Editing an antibody Fv against Chlorobaculum tepidum CT2262

The target is CT2262, a UPF0102 family protein from Chlorobaculum tepidum. Its site spans the end of a helix, the strand that follows, and neighboring loops bearing acidic side chains.

Target sequence: MNAPQWLGAEGEKIAARHLAAKGYRIVARNYRFHRNEIDIIAFDGEALCFIEVKTRASLGKGHPAESVTRSKQKEIARAAAGYLASLDDPWITCRFDVIAVLALSIDERSIRKYEIEHIKAAFMVGDKG

Starting Fv: VH: EVQLVQSGAEVKKPGESLKISCKGSGYSSTSYFFGWVRQMPGKGLEWMGYINLLRGYARYSEKFKVQVTISADKSISTAYLQWSSLKASDTAMYYCARELVSENFVNPMAVWGQGTLVTVSS VL: DIVMTQTPLSLSVTPGQPASISCRSSQSLLLGSSLYNLHWYLQKPGQSPQLLIYEASNRFSGVPDRFSGSGSGTDFTLKISRVEAEDVGVYYCMQIHGQRYTFGQGTKVEIK

Predicted starting complex, target first:
Amino acid sequence: MNAPQWLGAEGEKIAARHLAAKGYRIVARNYRFHRNEIDIIAFDGEALCFIEVKTRASLGKGHPAESVTRSKQKEIARAAAGYLASLDDPWITCRFDVIAVLALSIDERSIRKYEIEHIKAAFMVGDKG
Amino acid sequence: EVQLVQSGAEVKKPGESLKISCKGSGYSSTSYFFGWVRQMPGKGLEWMGYINLLRGYARYSEKFKVQVTISADKSISTAYLQWSSLKASDTAMYYCARELVSENFVNPMAVWGQGTLVTVSS
Amino acid sequence: DIVMTQTPLSLSVTPGQPASISCRSSQSLLLGSSLYNLHWYLQKPGQSPQLLIYEASNRFSGVPDRFSGSGSGTDFTLKISRVEAEDVGVYYCMQIHGQRYTFGQGTKVEIK
Repeated sequence: MNAPQWLGAEGEKIAARHLAAKGYRIVARNYRFHRNEIDIIAFDGEALCFIEVKTRASLGKGHPAESVTRSKQKEIARAAAGYLASLDDPWITCRFDVIAVLALSIDERSIRKYEIEHIKAAFMVGDKG
Repeated sequence: EVQLVQSGAEVKKPGESLKISCKGSGYSSTSYFFGWVRQMPGKGLEWMGYINLLRGYARYSEKFKVQVTISADKSISTAYLQWSSLKASDTAMYYCARELVSENFVNPMAVWGQGTLVTVSS
Repeated sequence: DIVMTQTPLSLSVTPGQPASISCRSSQSLLLGSSLYNLHWYLQKPGQSPQLLIYEASNRFSGVPDRFSGSGSGTDFTLKISRVEAEDVGVYYCMQIHGQRYTFGQGTKVEIK
């Protein structure tokens, strides 16, 4: 197991806990459709959010969330289409978000202190939305 | 300790309105979701919808979305189920249930009210 | 919507014998990482439903270990290793997909 994998998994749990505390309904985590993945799928009220979680270890630094690459955006869009096809609701408002988790303090395999930034509607994918 | 207490049994006539309640008490760490479930006499359980008390959003099963209104009063931790015009076919037991969040953020309906029997007859 | 089908719909069991109830969904209930949004409930006579098994295989607090859940994809099973008189009632599977919930038809378990 590599340090990046455990760090990413810890960051995703932090993000999920943050969303739940804000009253989001998490409906899937680590959702796969073919070769494409989405870290968290959750409802923000009526909006169905496809959420990419980015975790960084940057001791003593706070930075804005990084943008998602165009390639990753396409991957997320493909997986989102797969999830949407499983639902019987053609009028769902969709949103693509980024949650940045900045690990400020790490102990072994645990994030002790962190900052979290939730960027709603961080990018747009085809079909306007 | 988390508990749900529903309003008492109702005997109504067709065409009358009705609003029944489900009041939560005790602690629930992160779940804000109250669900409503119908059980017609001698039949199984049917999910009607839920409400998020924190956000005020309700969602409905397709079968019930035009038949009932689900609402809440967050200040008293109470969810409501409401009919504008009852039908004899609305005769049933109505349960509310509160979701509890698992370690995997899966939200089963874990805490159930005692049920409210609604009888609609002419 | 997802259709949930339970079999059998009725089951008569000699006390102390095992029982098995199947639940099938019209589409996969996989949430990711081998996690399934499938739950089992018991409604004893005259009572509200109570949660037995969540996430296909996890026993809820206070549920005896004679109850176990298993399955994946579209096929799920609830087993009672030794049925007791207090286990009578109607058993329901229930799925959650998106913001929608679906119960199976129920399986009535009786002691013969």

All structures and binding outcomes here are predictions, with no experimental measurements behind them. Numbering is sequential along each chain. Binder residues are labelled heavy-chain or light-chain, and the rest are the target's.

The starting interface centers on target Arg25, which forms a salt bridge with heavy-chain Glu99, rests against heavy-chain Phe33 and Tyr50, and hydrogen-bonds to that tyrosine and light-chain Tyr101. On one flank, heavy-chain Phe105 lies between helix and strand. On the other, light-chain Gln27 and His97 hold target Ser86.

1. The variant with heavy-chain Tyr32 to Gln, Phe33 to Thr and Phe105 to Glu is predicted to bind far less tightly than the starting design, which remains the running best. The three rings covered, respectively, target Gly23, Arg25, and the patch of Ala16, Arg17, Ile26 and Arg29. No reliable complex emerges without them, plausibly because small or polar side chains cannot replace so much aromatic surface.

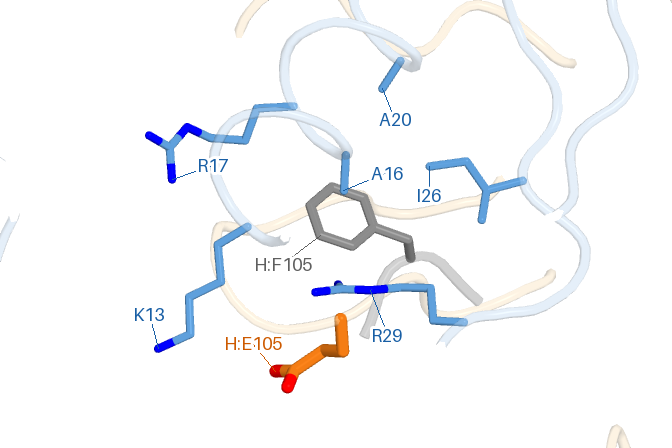
Heavy-chain Phe105 to Glu beside target Ala16, Arg17, Ile26 and Arg29, with the old side chain gray, the new one orange and the target blue. Only one of the repeated predictions is pictured each time, with dashes for its possible hydrogen bonds; the text counts only contacts that most of the models share.

2. Should heavy-chain Arg55 to Tyr be made with light-chain Gly32 to Trp and Gln99 to Ile, predicted recognition deteriorates sharply. The tyrosine reduces a salt bridge with target Asp44 to a hydrogen bond, the tryptophan settles on Ala28 and Arg29, and the isoleucine stays on Phe43. The lost charge pair may contribute, as may hydrogen bonds lost at Ser86 and Asp88.

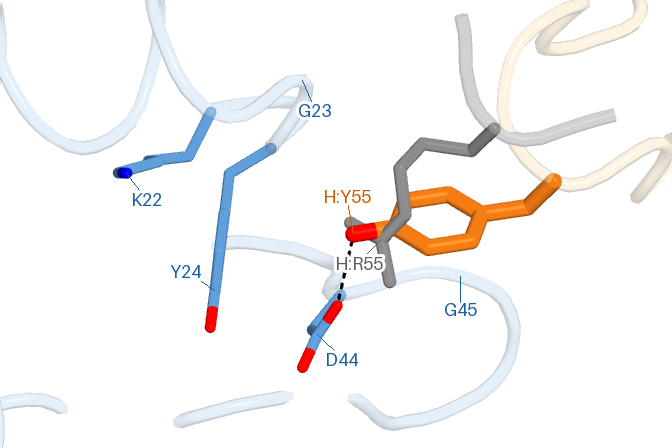
Heavy-chain Arg55 to Tyr near target Asp44 and Gly45.

3. This round changes heavy-chain Phe33 to Tyr and Tyr57 to Phe, and the computed outcome is a decline in binding. Both rings keep their partners, target Arg25 and Gly45, and heavy-chain Arg59 gains a salt bridge to target Glu46. However, heavy-chain Asn52 loses its hydrogen bond to target Gly23 and the light chain loosens at target Leu87 and Asp88, which may outweigh the gain.

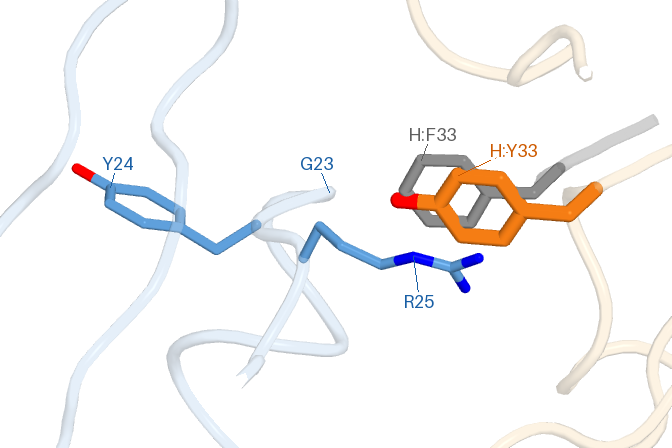
Heavy-chain Phe33 to Tyr beside target Gly23, Tyr24 and Arg25.

4. The variant with heavy-chain Tyr32 to Ile, Phe33 to Trp and Tyr57 to Phe is expected to bind about as well as the running best, and is not kept. The tryptophan still covers target Arg25, but the isoleucine leaves Gly23. Heavy-chain Ser31 picks up target Ala20 and Ala21, perhaps in compensation.

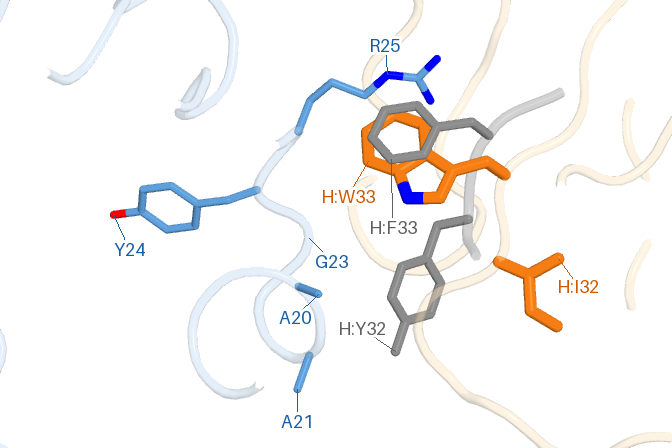
Heavy-chain Phe33 to Trp and Tyr32 to Ile near target Ala21, Gly23 and Arg25.

5. With heavy-chain Phe33 to Gln and Tyr50 to Trp, plus light-chain Gln27 to Thr, the Fv is modelled to bind less tightly. Target Arg25 gains a hydrogen bond from the new glutamine but loses the tyrosine's. Threonine seems too short to reach Ser86, and light-chain His97 also loses part of its hold there, so the cost may lie on either chain.

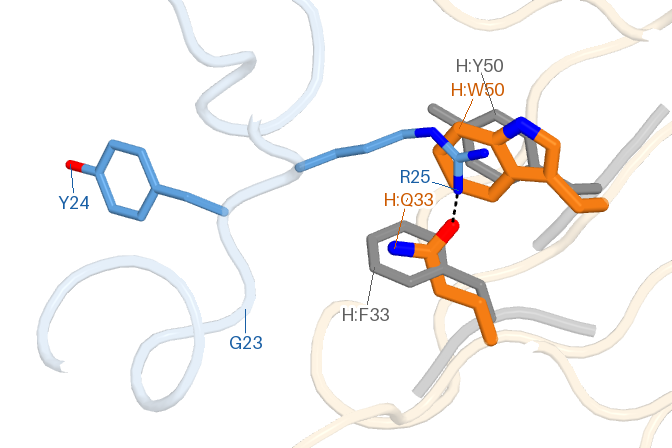
Heavy-chain Phe33 to Gln and Tyr50 to Trp around target Arg25.

6. If heavy-chain Tyr32 to Pro and Asn107 to Gln accompany light-chain Leu31 to Ala, recognition is predicted to deteriorate. The alanine makes backbone hydrogen bonds with target Arg32 and Phe33, and the proline stays on Gly23. Meanwhile heavy-chain Phe105 comes off target Ala16 and Ile26, and heavy-chain Tyr50 stops packing against target Arg25. The Fv appears to trade central packing for contacts at the rim.

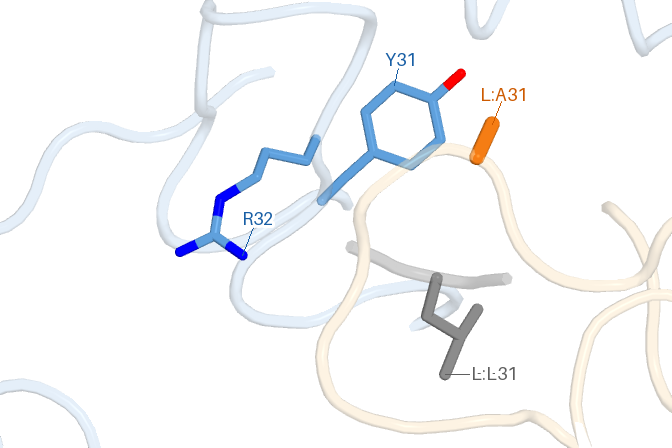
Light-chain Leu31 to Ala near target Tyr31 and Arg32, with the old binder superposed on the new pose.

7. The edits are heavy-chain Phe33 to Gln and Tyr50 to Glu, with light-chain His97 to Leu. Predicted binding declines steeply, and the Fv cannot be placed with confidence. Glutamate might seem a natural partner for target Arg25, but that arginine already has one and probably benefits more from rings against its flat guanidinium group. Leucine also cannot reproduce the histidine's hydrogen bonds to Ser86.

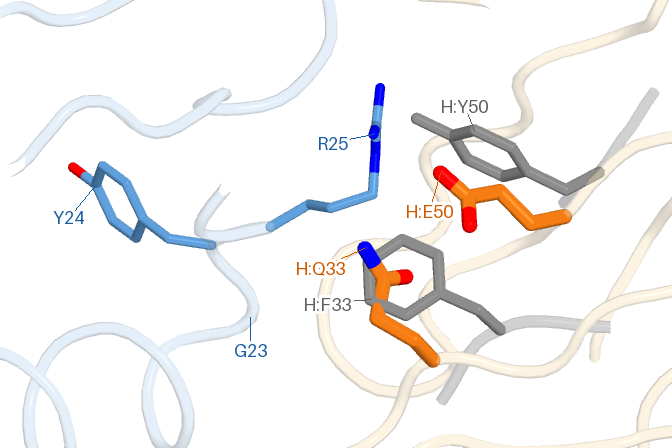
Heavy-chain Phe33 to Gln and Tyr50 to Glu beside target Tyr24 and Arg25.

8. The variant combining heavy-chain Asn52 to His with light-chain Gly98 to Met and Gln99 to Val is computed to bind worse. The methionine reaches a hydrophobic cluster of target Phe43, Leu48, Tyr83 and Leu87, and the valine touches Arg25 and Phe43. Yet the histidine gives up the hydrogen bond to the Gly23 backbone, and another to Asp88 disappears. The added packing apparently fails to cover such losses.

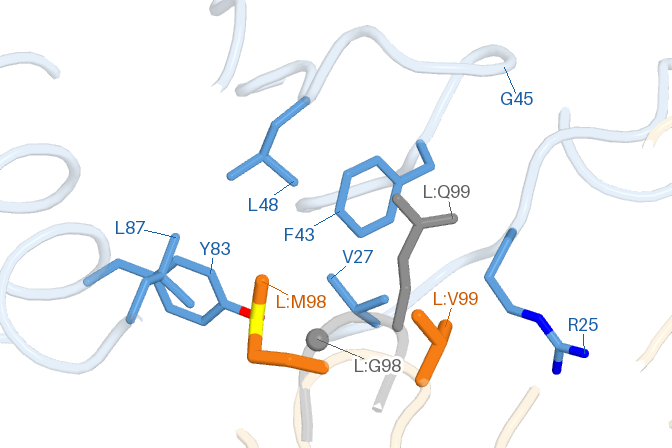
Light-chain Gly98 to Met and Gln99 to Val among target Phe43, Leu48, Tyr83 and Leu87.

9. An Fv carrying heavy-chain Phe33 to Tyr and Arg55 to Thr is expected to bind less tightly than the running best. The tyrosine hydrogen-bonds to the target backbone from Gly23 to Arg25, but the threonine only grazes Gly23 and leaves Asp44 without its salt bridge. As in round 2, this suggests the charge pair matters, though neither round isolates it.

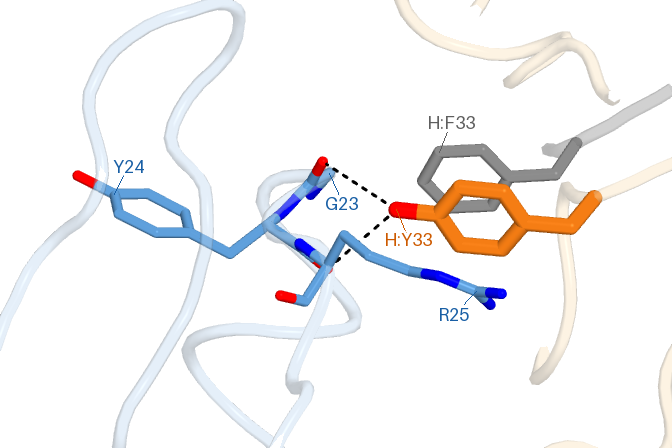
Heavy-chain Phe33 to Tyr alongside target Gly23, Tyr24 and Arg25.

10. Should light-chain Leu31 to Val and Asn37 to Ser be made, predicted recognition improves, and this becomes the running best. Where the leucine only brushed the target strand, the valine packs against Ala28 and pairs backbone to backbone with Arg29. Light-chain position 37 makes no lasting contact before or after. The two edits may together help the loop settle against the strand.

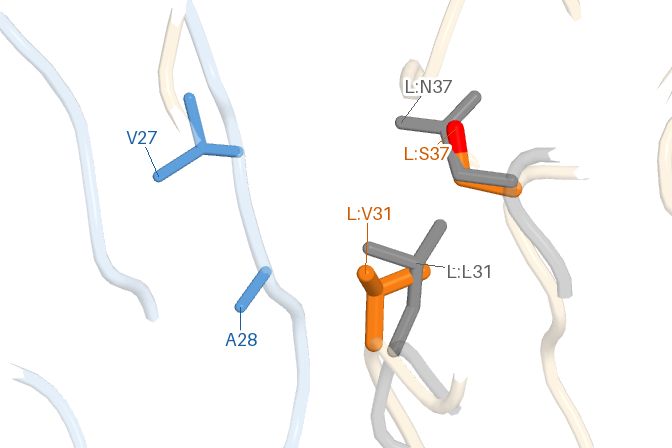
Light-chain Leu31 to Val and Asn37 to Ser, with target Val27 and Ala28.

11. This round brings heavy-chain Val106 to Leu with light-chain Ser33 to Pro and Arg100 to Lys. The computed outcome is an improvement, and all three are carried forward. The longer leucine lies on target Ile26 and Val27, a hydrophobic stretch the valine hardly reached. The proline rests on Asn30 and may stiffen its own loop, while the lysine only skims Asp88. Closer packing along the strand is the likeliest explanation.

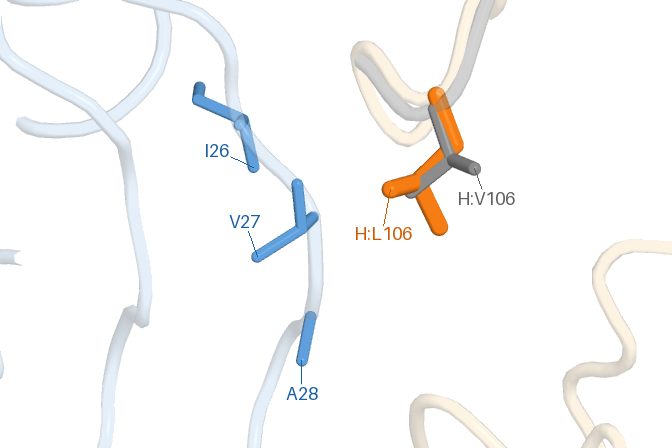
Heavy-chain Val106 to Leu beside target Ile26, Val27 and Ala28.

12. The variant with heavy-chain Phe33 to Trp and light-chain Val31 to Leu and Gln99 to Arg is predicted to bind worse. The arginine gains salt bridges to target Glu46 and Asp89, and the restored leucine keeps the Ala28 and Arg29 contacts, so these do not require valine. However, heavy-chain Tyr32 loses the hold it now has on target Ala21 and Gly23, possibly displaced by its bulkier neighbor.

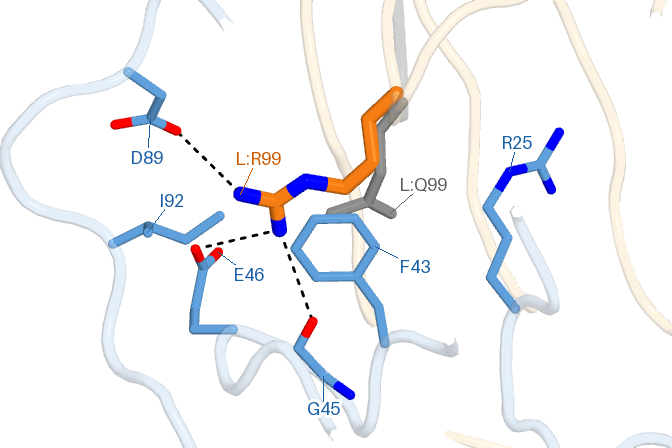
Light-chain Gln99 to Arg among target Phe43, Glu46 and Asp89.

13. With heavy-chain Tyr32 to Phe and Glu103 to Asp, plus light-chain Gln99 to Trp, the Fv is modelled to bind about as tightly as the running best, which stands. The phenylalanine loses the hydrogen bond to target Ala21 but still covers Ala21 and Gly23, suggesting the ring matters more than the hydroxyl. The tryptophan stays on Phe43, and the aspartate scarcely reaches Arg29.

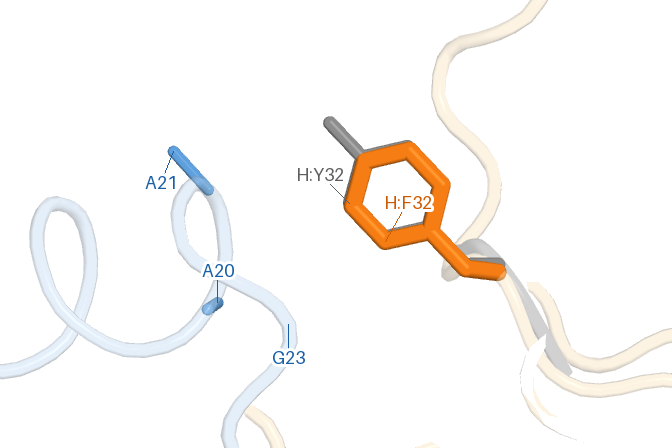
Heavy-chain Tyr32 to Phe near target Ala20, Ala21 and Gly23.

14. If heavy-chain Phe105 to Trp joins light-chain Leu30 to Ile and Gln99 to Leu, recognition is expected to deteriorate. The larger ring adds target Ala20, the new leucine adds Arg25, and the isoleucine remains marginal. Hydrogen bonds to Ala21, Arg29 and Asp88 are lost, so the new packing may come at the price of a shifted fit.

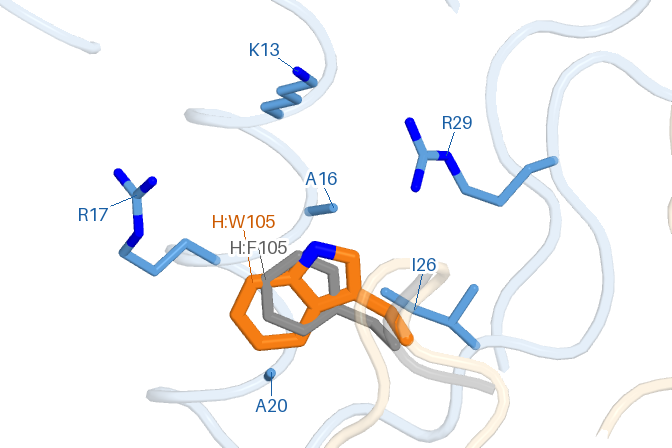
Heavy-chain Phe105 to Trp beside target Ala16, Arg17, Ala20 and Ile26.

15. The edits are heavy-chain Ala110 to Gly and light-chain Ser34 to Asp. The predicted outcome is essentially no change, and neither is kept. Neither position steadily touches the target before or after, and gains at Lys13, Tyr24 and Glu46 come with the loss of a hydrogen bond to Asp88.

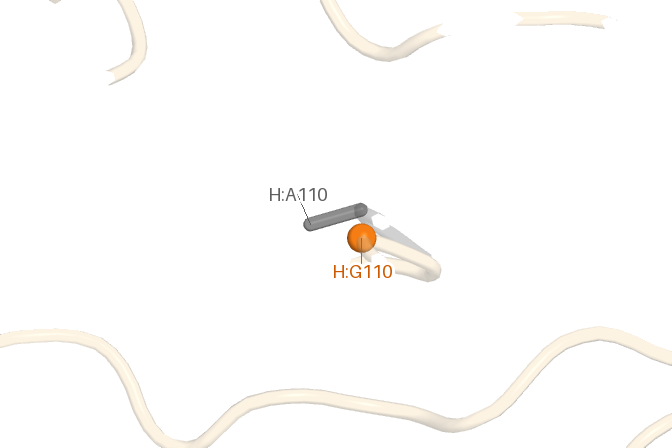
Heavy-chain Ala110 to Gly, with no target residue near enough to draw.

16. The variant with light-chain Pro33 to Leu and Tyr101 to Val is computed to bind far worse, with no dependable arrangement of the complex. The proline sat on target Asn30, and the tyrosine hydrogen-bonded to Arg25. Valine lacks both the reach and the hydroxyl for that job, although a more flexible loop without the proline could also contribute.

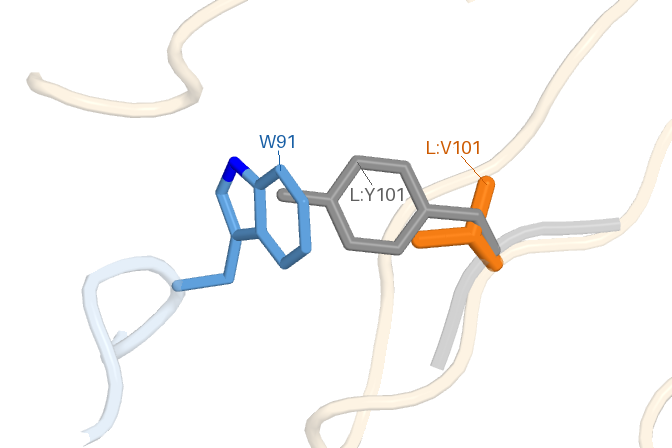
Light-chain Tyr101 to Val near target Trp91, with the old binder superposed on the new pose.

17. An Fv carrying heavy-chain Phe33 to Glu and Tyr57 to Gln, with light-chain Gly32 to Leu, is predicted to bind far less tightly. The model is too uncertain to show new contacts. The edits strip rings from target Arg25 and Gly45 and add bulk beside Arg29 and Asn30, any of which could spoil the fit.

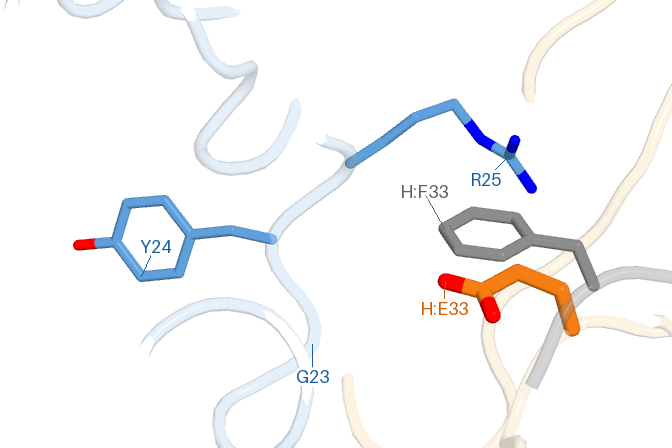
Heavy-chain Phe33 to Glu beside target Gly23, Tyr24 and Arg25.

18. Should heavy-chain Phe33 to Trp and light-chain Pro33 to Ser be made, modelled recognition deteriorates. The tryptophan keeps target Arg25, but the serine only brushes Asn30. As in round 12, heavy-chain Tyr32 lets go of target Ala21 and Gly23. Tryptophan may disturb this neighbor, which would fit its being tolerated in round 4, where the tyrosine is also replaced.

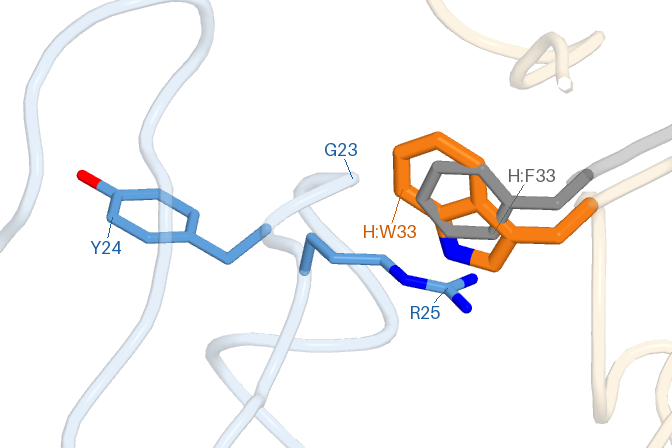
Heavy-chain Phe33 to Trp near target Gly23, Tyr24 and Arg25.

19. This round changes heavy-chain Val101 to Leu, Asn107 to Leu and Pro108 to Tyr. The predicted outcome is a slight improvement, giving a new running best. The leucines pack against target Ala20 and Arg25 respectively, where their predecessors made little or no contact, while the tyrosine finds no steady partner. Light-chain Tyr101 also closes on target Arg25, but aromatic packing is lost at Ala21 and Ile26, perhaps limiting the gain.

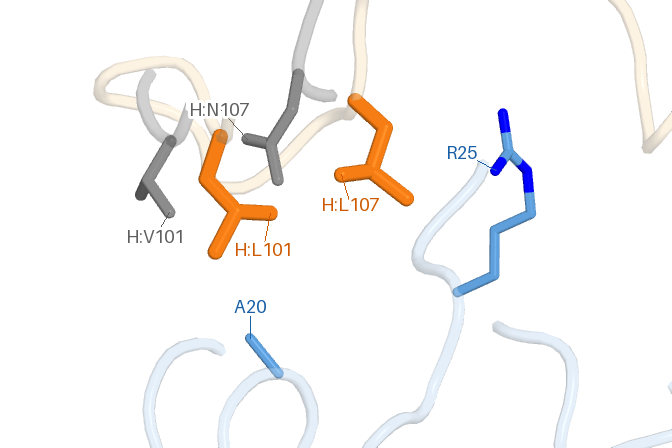
Heavy-chain Asn107 to Leu and Val101 to Leu beside target Arg25 and Ala20.

The design from round 19 is the best overall and is predicted to bind far better than the start. It carries heavy-chain Leu101, Leu106, Leu107 and Tyr108, and light-chain Val31, Pro33, Ser37 and Lys100.

Final Fv: VH: EVQLVQSGAEVKKPGESLKISCKGSGYSSTSYFFGWVRQMPGKGLEWMGYINLLRGYARYSEKFKVQVTISADKSISTAYLQWSSLKASDTAMYYCARELLSENFLLYMAVWGQGTLVTVSS VL: DIVMTQTPLSLSVTPGQPASISCRSSQSLLVGPSLYSLHWYLQKPGQSPQLLIYEASNRFSGVPDRFSGSGSGTDFTLKISRVEAEDVGVYYCMQIHGQKYTFGQGTKVEIK

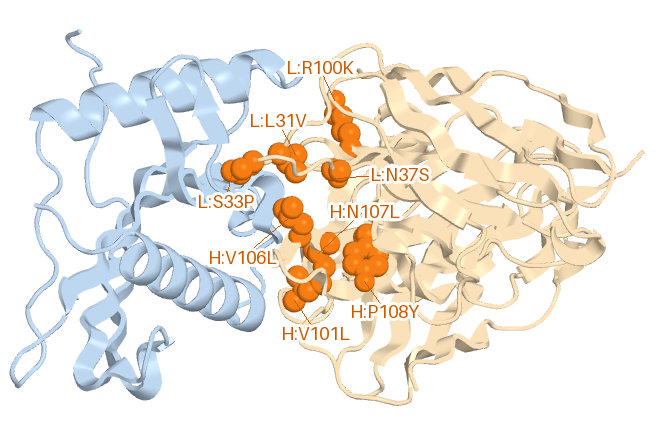
The whole final complex, with the target pale blue, the binder pale orange and side chains that differ from the start as orange spheres.

The predictions favor a binder that gives target Arg25 one acidic partner, heavy-chain Glu99, within an aromatic and aliphatic surround of heavy-chain Phe33, Tyr50 and Leu107 and light-chain Tyr101. Toward the helix they favor rings at heavy-chain positions 32 and 105, with a leucine at 101. Along the strand they favor moderately sized nonpolar residues, namely heavy-chain Leu106 and light-chain Val31 and Pro33, together with backbone pairing to target Arg29. The polar anchors that appear worth keeping are heavy-chain Asn52 on target Gly23, heavy-chain Arg55 on target Asp44, and light-chain Gln27 and His97 on target Ser86.

Because the edits come in groups, each residue's share remains an inference. Still, the predictions argue against replacing interface rings with small or polar side chains, and show no benefit from enlarging heavy-chain Phe33 or Phe105. They also disfavor extra bulk or new salt bridges at the rim when established contacts are lost in exchange.